# Designing a nanobody against a helix-turn-helix protein

The target is a helix-turn-helix protein from Eubacteriales.

Target sequence: MTFPDRLHHLRTAQKITIPQLSIKVGIHENTLRLYERGKADPRSFILCCLADYFHVTTDYLLGRSDKKC

Starting nanobody, numbered sequentially along the chain: QVQLQESGGGLVQAGGSLRLSCAASGRTIRDYAMGWFRQAPGKEREFVAAIIGIRGYTYDADSVKGRFAISRDNAKNTVYLQMNSLKPEDTAVYYCAAAEGVSDPDSPSSYDYWGQGTQVTVSS

Predicted structure:
Amino acid sequence: MTFPDRLHHLRTAQKITIPQLSIKVGIHENTLRLYERGKADPRSFILCCLADYFHVTTDYLLGRSDKKC
Amino acid sequence: QVQLQESGGGLVQAGGSLRLSCAASGRTIRDYAMGWFRQAPGKEREFVAAIIGIRGYTYDADSVKGRFAISRDNAKNTVYLQMNSLKPEDTAVYYCAAAEGVSDPDSPSSYDYWGQGTQVTVSS
């Protein structure tokens, strides 16, 4: 429902690890781990980058909508 | 390790254009976050633009948005900075930077590898 849970769900649905996602999106793996643990909030640029990679809206990624597109 | 070499700097009149190149060796830049920074005399290093991820997502500083564009050519292992509508305040040494991943793409501390810089001088 929240951003940490949605990020985790999107990543695991693609069956990729945090290091693999890091390579694909160019965001440090430690930063991605903090995002999935709810220990850091992404800046808007990062949020847009992740939404673009997963082909979802930023509203979906933030949990403001249940519509992926 | 990746090594970075900038080129394409020079003297240009205000309103003109210039394209900077950053040739990389040692590793493919496709696996790296790449950025351009600039530093004018007596000022701190300023973020210009970054390109990250395999899809090449770009982020530009507000001061150059609409005028500068970062791009990359994976076949040539080179990152470019297209600079249009140049202003005297764009005068600086421009640095290319790389990291295997960034926390903040606009922070110099996110980047591990740096080029030697290329001078851009914009005359009024």

All structures here are computed, and the changes in binding are predictions that no experiment has tested.

## The CDR2 loop

Problem 1. What does the nanobody mutation G53N do in CDR2?

Solution. Predicted binding is weaker, so the starting design remains the current lead. Glycine only brushes target K24, V25 and G26, whereas asparagine rests against V25 and C49 and hydrogen-bonds to D52 and the C49 backbone. Nanobody I52 and I54 also gain contacts, so the contacts alone do not explain the loss.

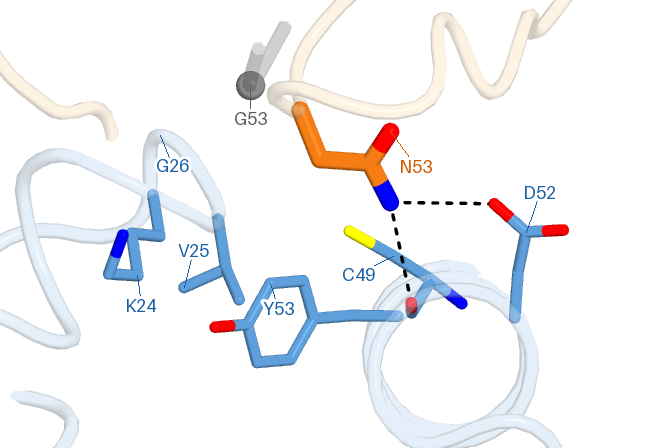
G53N, with the old residue in gray, the new in orange, and target residues including V25, C49 and D52 in blue. These views use one predicted model apiece and draw its polar contacts as dashes; some don't hold up in repeat predictions, and the text doesn't count them.

Problem 2. How does Y59L, farther along CDR2, fare?

Solution. Predicted binding is improved, and Y59L is carried forward. Tyrosine hydrogen-bonds to target R43 and lies against F45; leucine keeps only the F45 contact. A smaller, nonpolar side chain may suit that aromatic ring well enough to outweigh the lost bond.

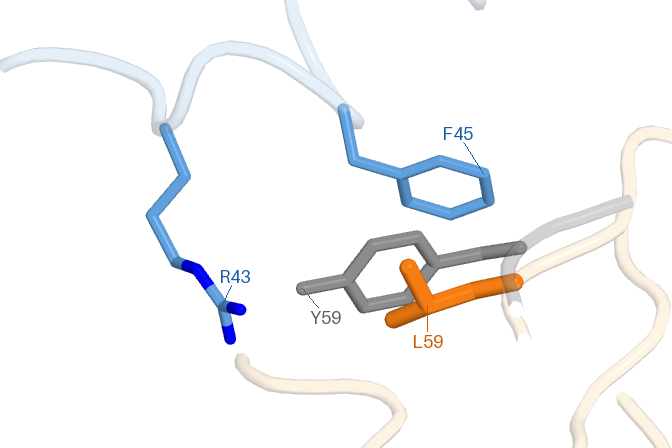
Y59L beside target R43 and F45.

## CDR3 and the CDR2 arginine

Problem 3. What follows from D106E in CDR3?

Solution. Predicted binding is essentially unchanged, and the current lead keeps D106. Either acid forms a salt bridge with target R43, suggesting some tolerance for length. Nanobody S103 loses its hydrogen bond to target T31 without an evident net cost.

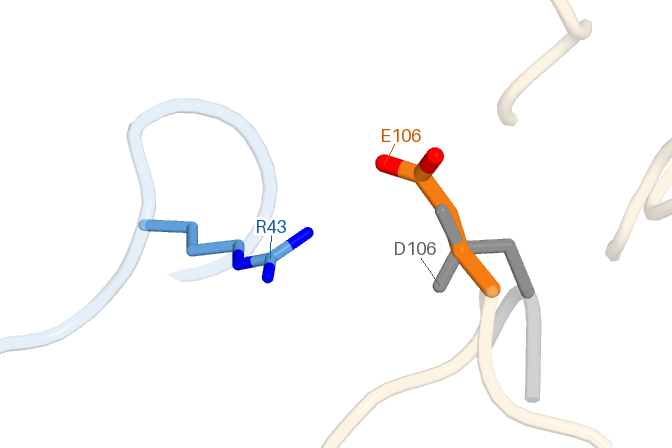
D106E with target R43.

Problem 4. What happens with G101I in CDR3?

Solution. Predicted binding is much weaker, so glycine stays. It lightly touches target G26, I27 and H28, where a branched side chain may lack room. The isoleucine variant cannot be placed reliably on the target, leaving that explanation uncertain.

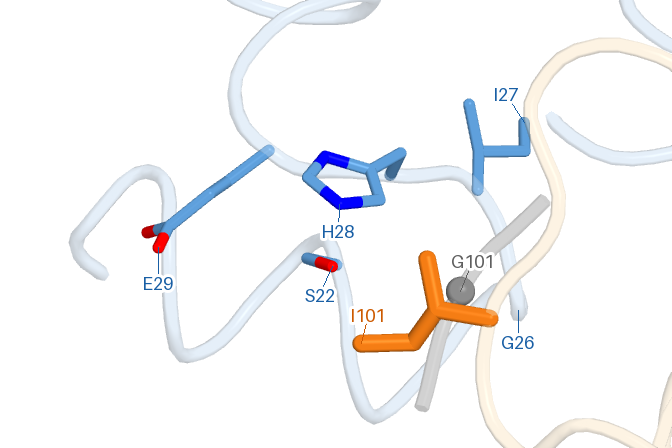
G101I near target G26, I27 and H28.

Problem 5. How does S103G affect the design?

Solution. This CDR3 mutation sharply reduces predicted binding and is dropped. The serine hydrogen-bonds to target T31, while glycine merely grazes T31 and I46. That bond also disappears in round 3 with little effect, so added loop flexibility may contribute here.

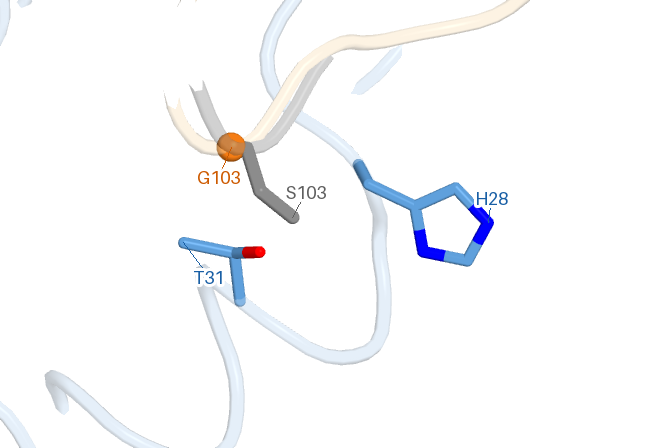
S103G alongside target H28 and T31.

Problem 6. What is the effect of R55N in CDR2?

Solution. Predicted binding stays about the same, and R55 remains. In the current lead, arginine forms a salt bridge with target D52 and hydrogen-bonds to the D52 backbone and H55. Asparagine scarcely reaches target D52 and Y53, which suggests that arginine's polar contacts bring little net benefit.

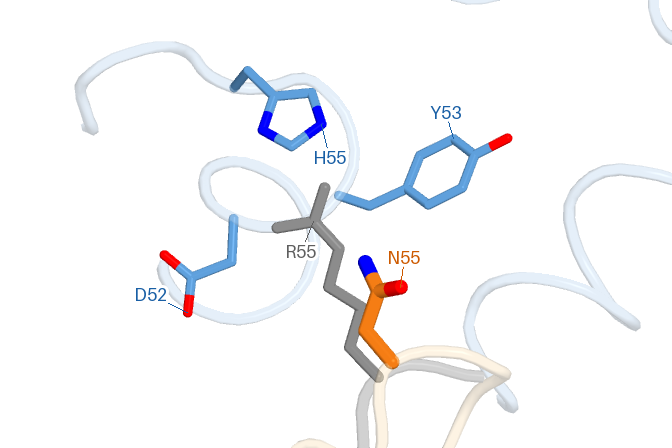
R55N with target D52, Y53 and H55.

Problem 7. How does G101D, which adds an acid to CDR3, compare?

Solution. Predicted binding is greatly reduced, and the mutation is discarded. Glycine skims target G26, I27 and H28, but aspartate yields no trustworthy model of the complex. With both a charged and a nonpolar replacement disfavored, size or backbone shape seems a likelier cause than polarity.

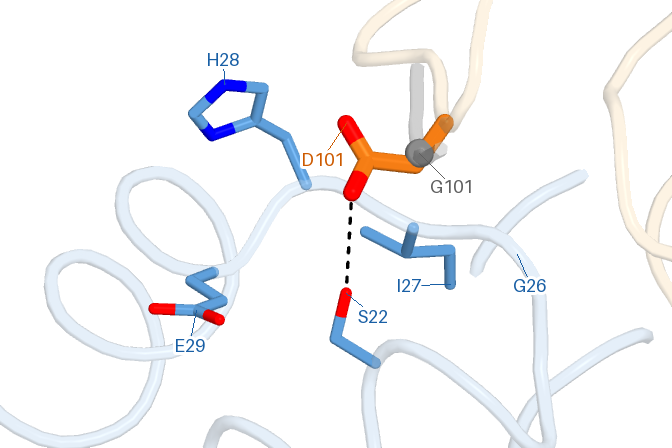
G101D and the target stretch from G26 to E29.

Problem 8. What does the charge reversal E100R do in CDR3?

Solution. Predicted binding is stronger, and E100R joins Y59L in the current lead. Glutamate has only marginal contact with target S22, as arginine does with S22 and I23. Meanwhile, nanobody R55 loses its hydrogen bonds to target H55 and the D52 backbone. These contacts do not account for the gain, though longer-range electrostatics might.

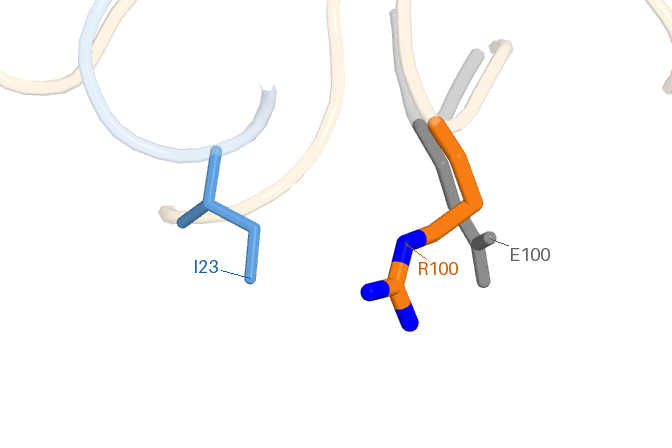
E100R near target I23.

## Around target R43, F45 and D52

Problem 9. What comes of Y57N in CDR2?

Solution. The mutation improves predicted binding and is kept. Tyrosine lies against target F45, C49 and D52; asparagine retains the first two contacts and hydrogen-bonds to D52. Its amide plausibly suits this boundary between nonpolar and acidic surface. Nanobody I54 also gains contact with target Y53, and nanobody R55 recovers its hydrogen bond to target H55.

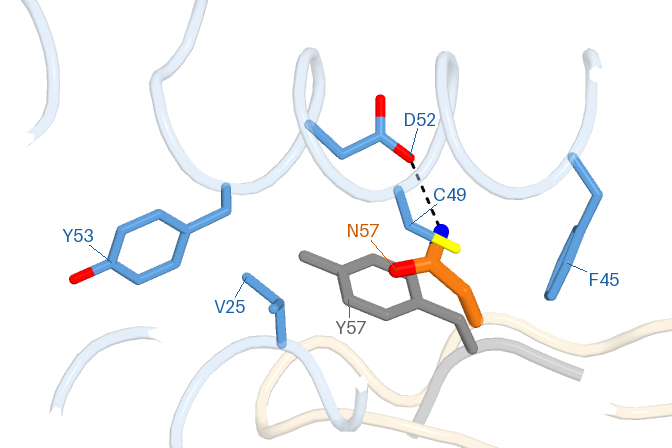
Y57N among target residues including F45, C49 and D52.

Problem 10. How does the design respond to D104Y in CDR3?

Solution. There is little change in predicted binding, so D104 stays. Aspartate's salt bridge with target R43 gives way to tyrosine packing against the same arginine. One interaction may substitute for the other, or neither may contribute much.

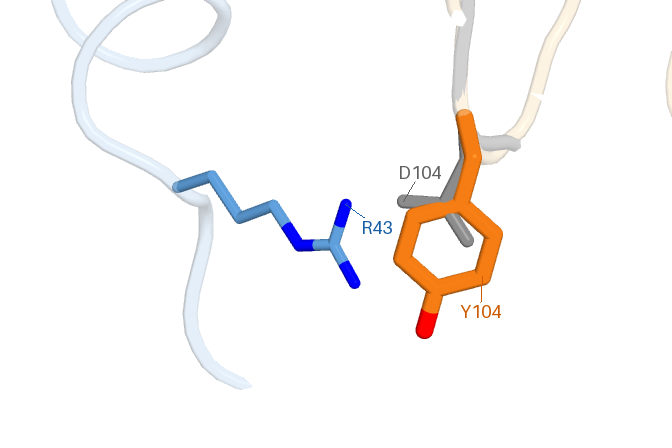
D104Y beside target R43.

Problem 11. And what about D104N?

Solution. Predicted binding again holds steady, and the current lead stands. The neutral amide gives up the salt bridge and hardly touches target R43. The bridge therefore looks dispensable, perhaps because nanobody D106 also pairs with that arginine.

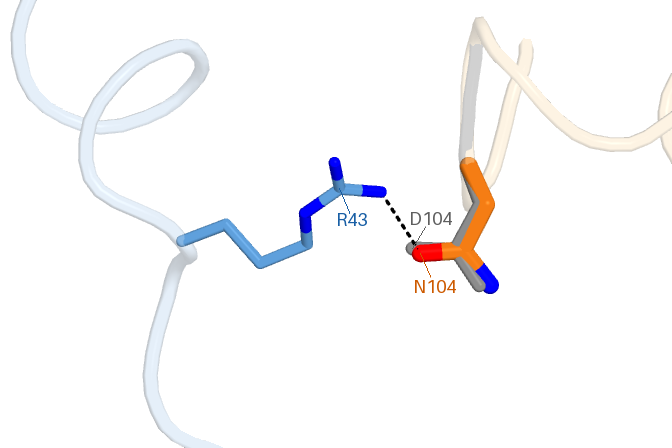
D104N beside target R43.

Problem 12. What does R55N do now that the current lead carries E100R and Y57N?

Solution. Predicted binding is practically unchanged, and arginine is retained. It now rests against target H55 and hydrogen-bonds to it, while asparagine only brushes target D52 and Y53. The mutation is thus tolerated in two backgrounds.

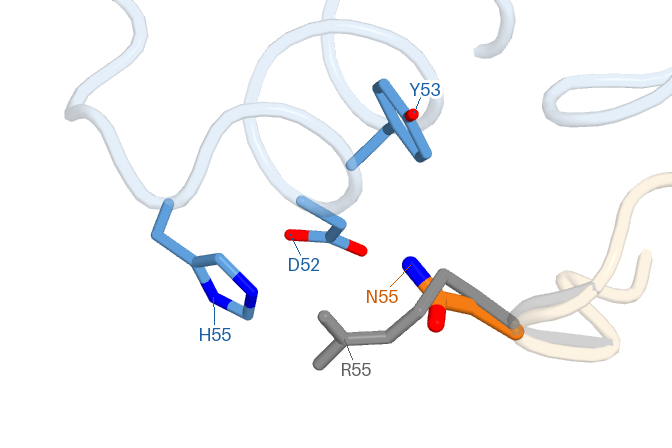
R55N near target D52, Y53 and H55.

## Across the CDR2 and CDR3 surface

Problem 13. What results from placing a ring in CDR3 with G101F?

Solution. Predicted binding is far weaker, so G101 stays. Where glycine makes only glancing contact, phenylalanine presses against target S22, I23, G26, I27 and H28. However, D31 in the nanobody's CDR1 loses contact with target I23. As with isoleucine and aspartate, adding a side chain may disturb how the loop sits.

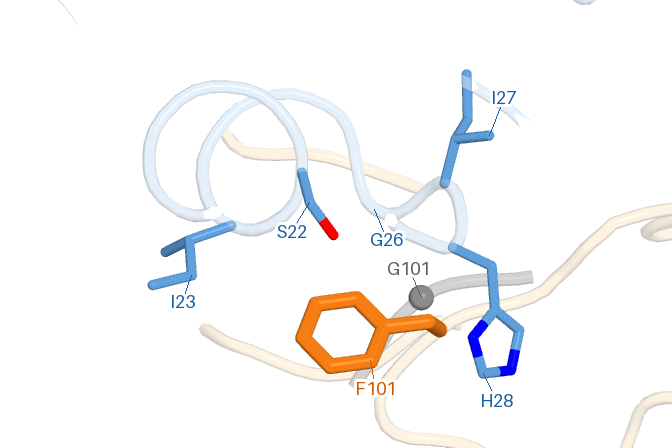
G101F with target S22, I23, G26, I27 and H28.

Problem 14. How does the nonpolar replacement R55M fare in CDR2?

Solution. It leaves predicted binding about level and is not adopted. Methionine exchanges arginine's contacts with target H55 for packing against D52 and Y53. Charged, polar and nonpolar side chains all perform similarly here.

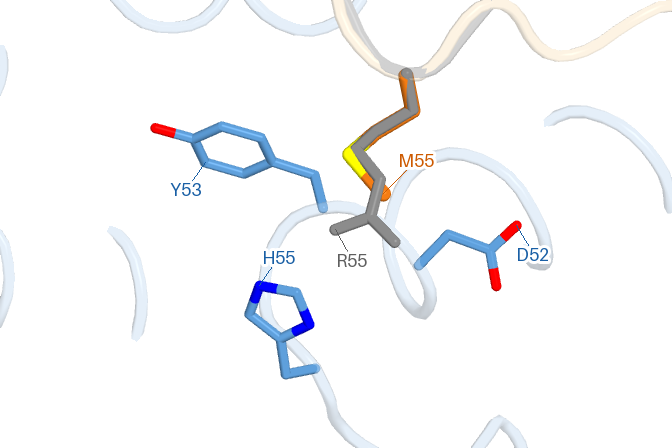
R55M alongside target D52, Y53 and H55.

Problem 15. What is the effect of N57V in CDR2?

Solution. Predicted binding is strongly reduced, and the current lead keeps N57. Valine preserves the contacts with target F45 and C49, but its side chain cannot hydrogen-bond to D52. Tyrosine also lacks that bond, supporting the inference that it matters, although valine's branching may add a penalty.

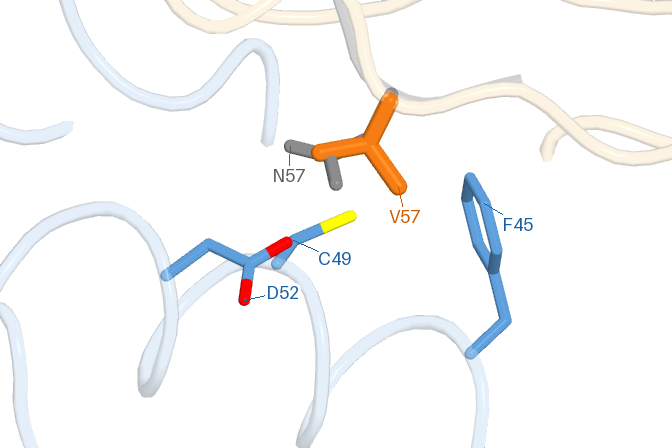
N57V with target F45, C49 and D52.

Problem 16. What happens when G53A adds a methyl group to CDR2?

Solution. Predicted binding becomes much weaker, and glycine is kept. In place of light contact with target K24, V25 and G26, alanine packs against V25 and forms a backbone hydrogen bond with it. Nanobody R55 also gains contact with target D52. Since alanine and asparagine both lose despite added contacts, the loop may need a backbone shape that favors glycine.

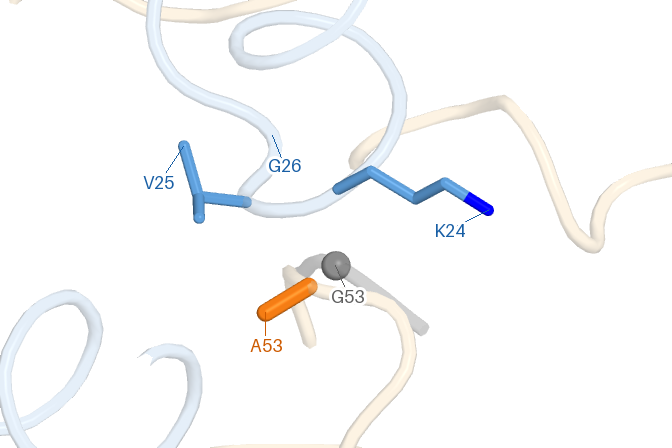
G53A next to target K24, V25 and G26.

Problem 17. Does T58Y in CDR2 make a difference?

Solution. Predicted binding is much the same, so T58 remains. Both threonine and tyrosine only graze target F45, and the larger side chain apparently adds little to the interface.

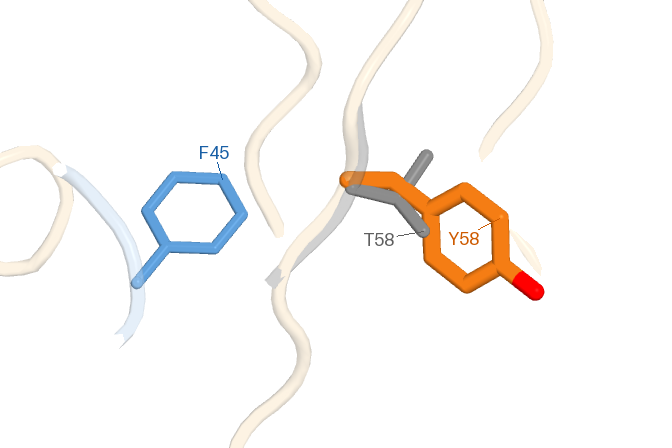
T58Y near target F45.

Problem 18. What does V102F do in CDR3?

Solution. A large reduction in predicted binding follows, and valine stays. Both residues form backbone-to-backbone hydrogen bonds with target G26 and H28, but with phenylalanine, nanobody D31 loses contact with target I23. The same loss accompanies G101F, hinting that bulk here shifts the nanobody's seating.

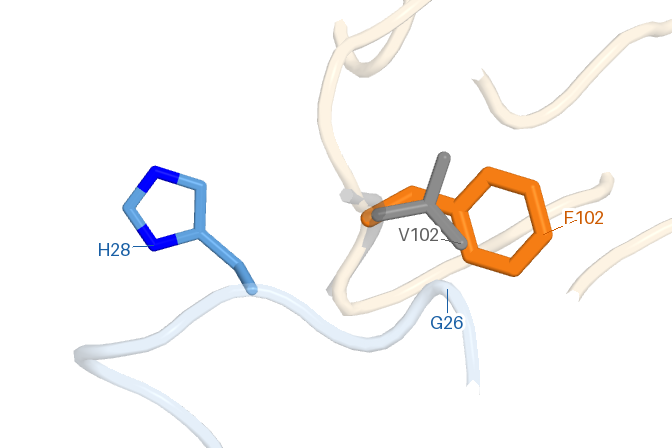
V102F with target G26 and H28.

## The whole interface

The best design combines Y57N/L59L/E100R. Its predicted binding is much stronger than that of the starting nanobody, and its interface is modeled with confidence.

Final sequence: QVQLQESGGGLVQAGGSLRLSCAASGRTIRDYAMGWFRQAPGKEREFVAAIIGIRGNTLDADSVKGRFAISRDNAKNTVYLQMNSLKPEDTAVYYCAAARGVSDPDSPSSYDYWGQGTQVTVSS

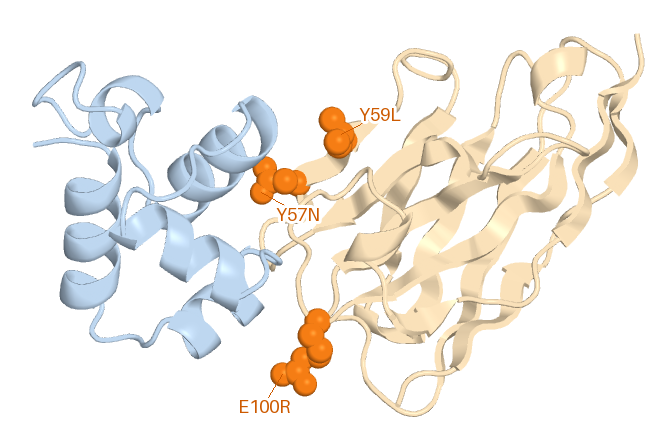
The final complex, with the target in pale blue, the nanobody in pale orange and the Y57N/L59L/E100R side chains as orange spheres.

The predictions favor a binder that covers target F45 and C49, a patch met by nanobody I52, N57, L59 and P105. Leucine is preferred to tyrosine at position 59, and position 57 does best with a small amide that can hydrogen-bond to target D52. Nanobody I54 and V102 supply backbone hydrogen bonds to target K24, G26 and H28, while nanobody S103 bonds to target T31.

Arginine is favored over glutamate at nanobody position 100, and either acid at 106 can pair with target R43. Positions 55, 58 and 104 tolerate the replacements tried. The models argue against adding side chains at nanobody G53 or G101, putting a bulky ring at 102, removing the serine side chain at 103, or placing valine at 57.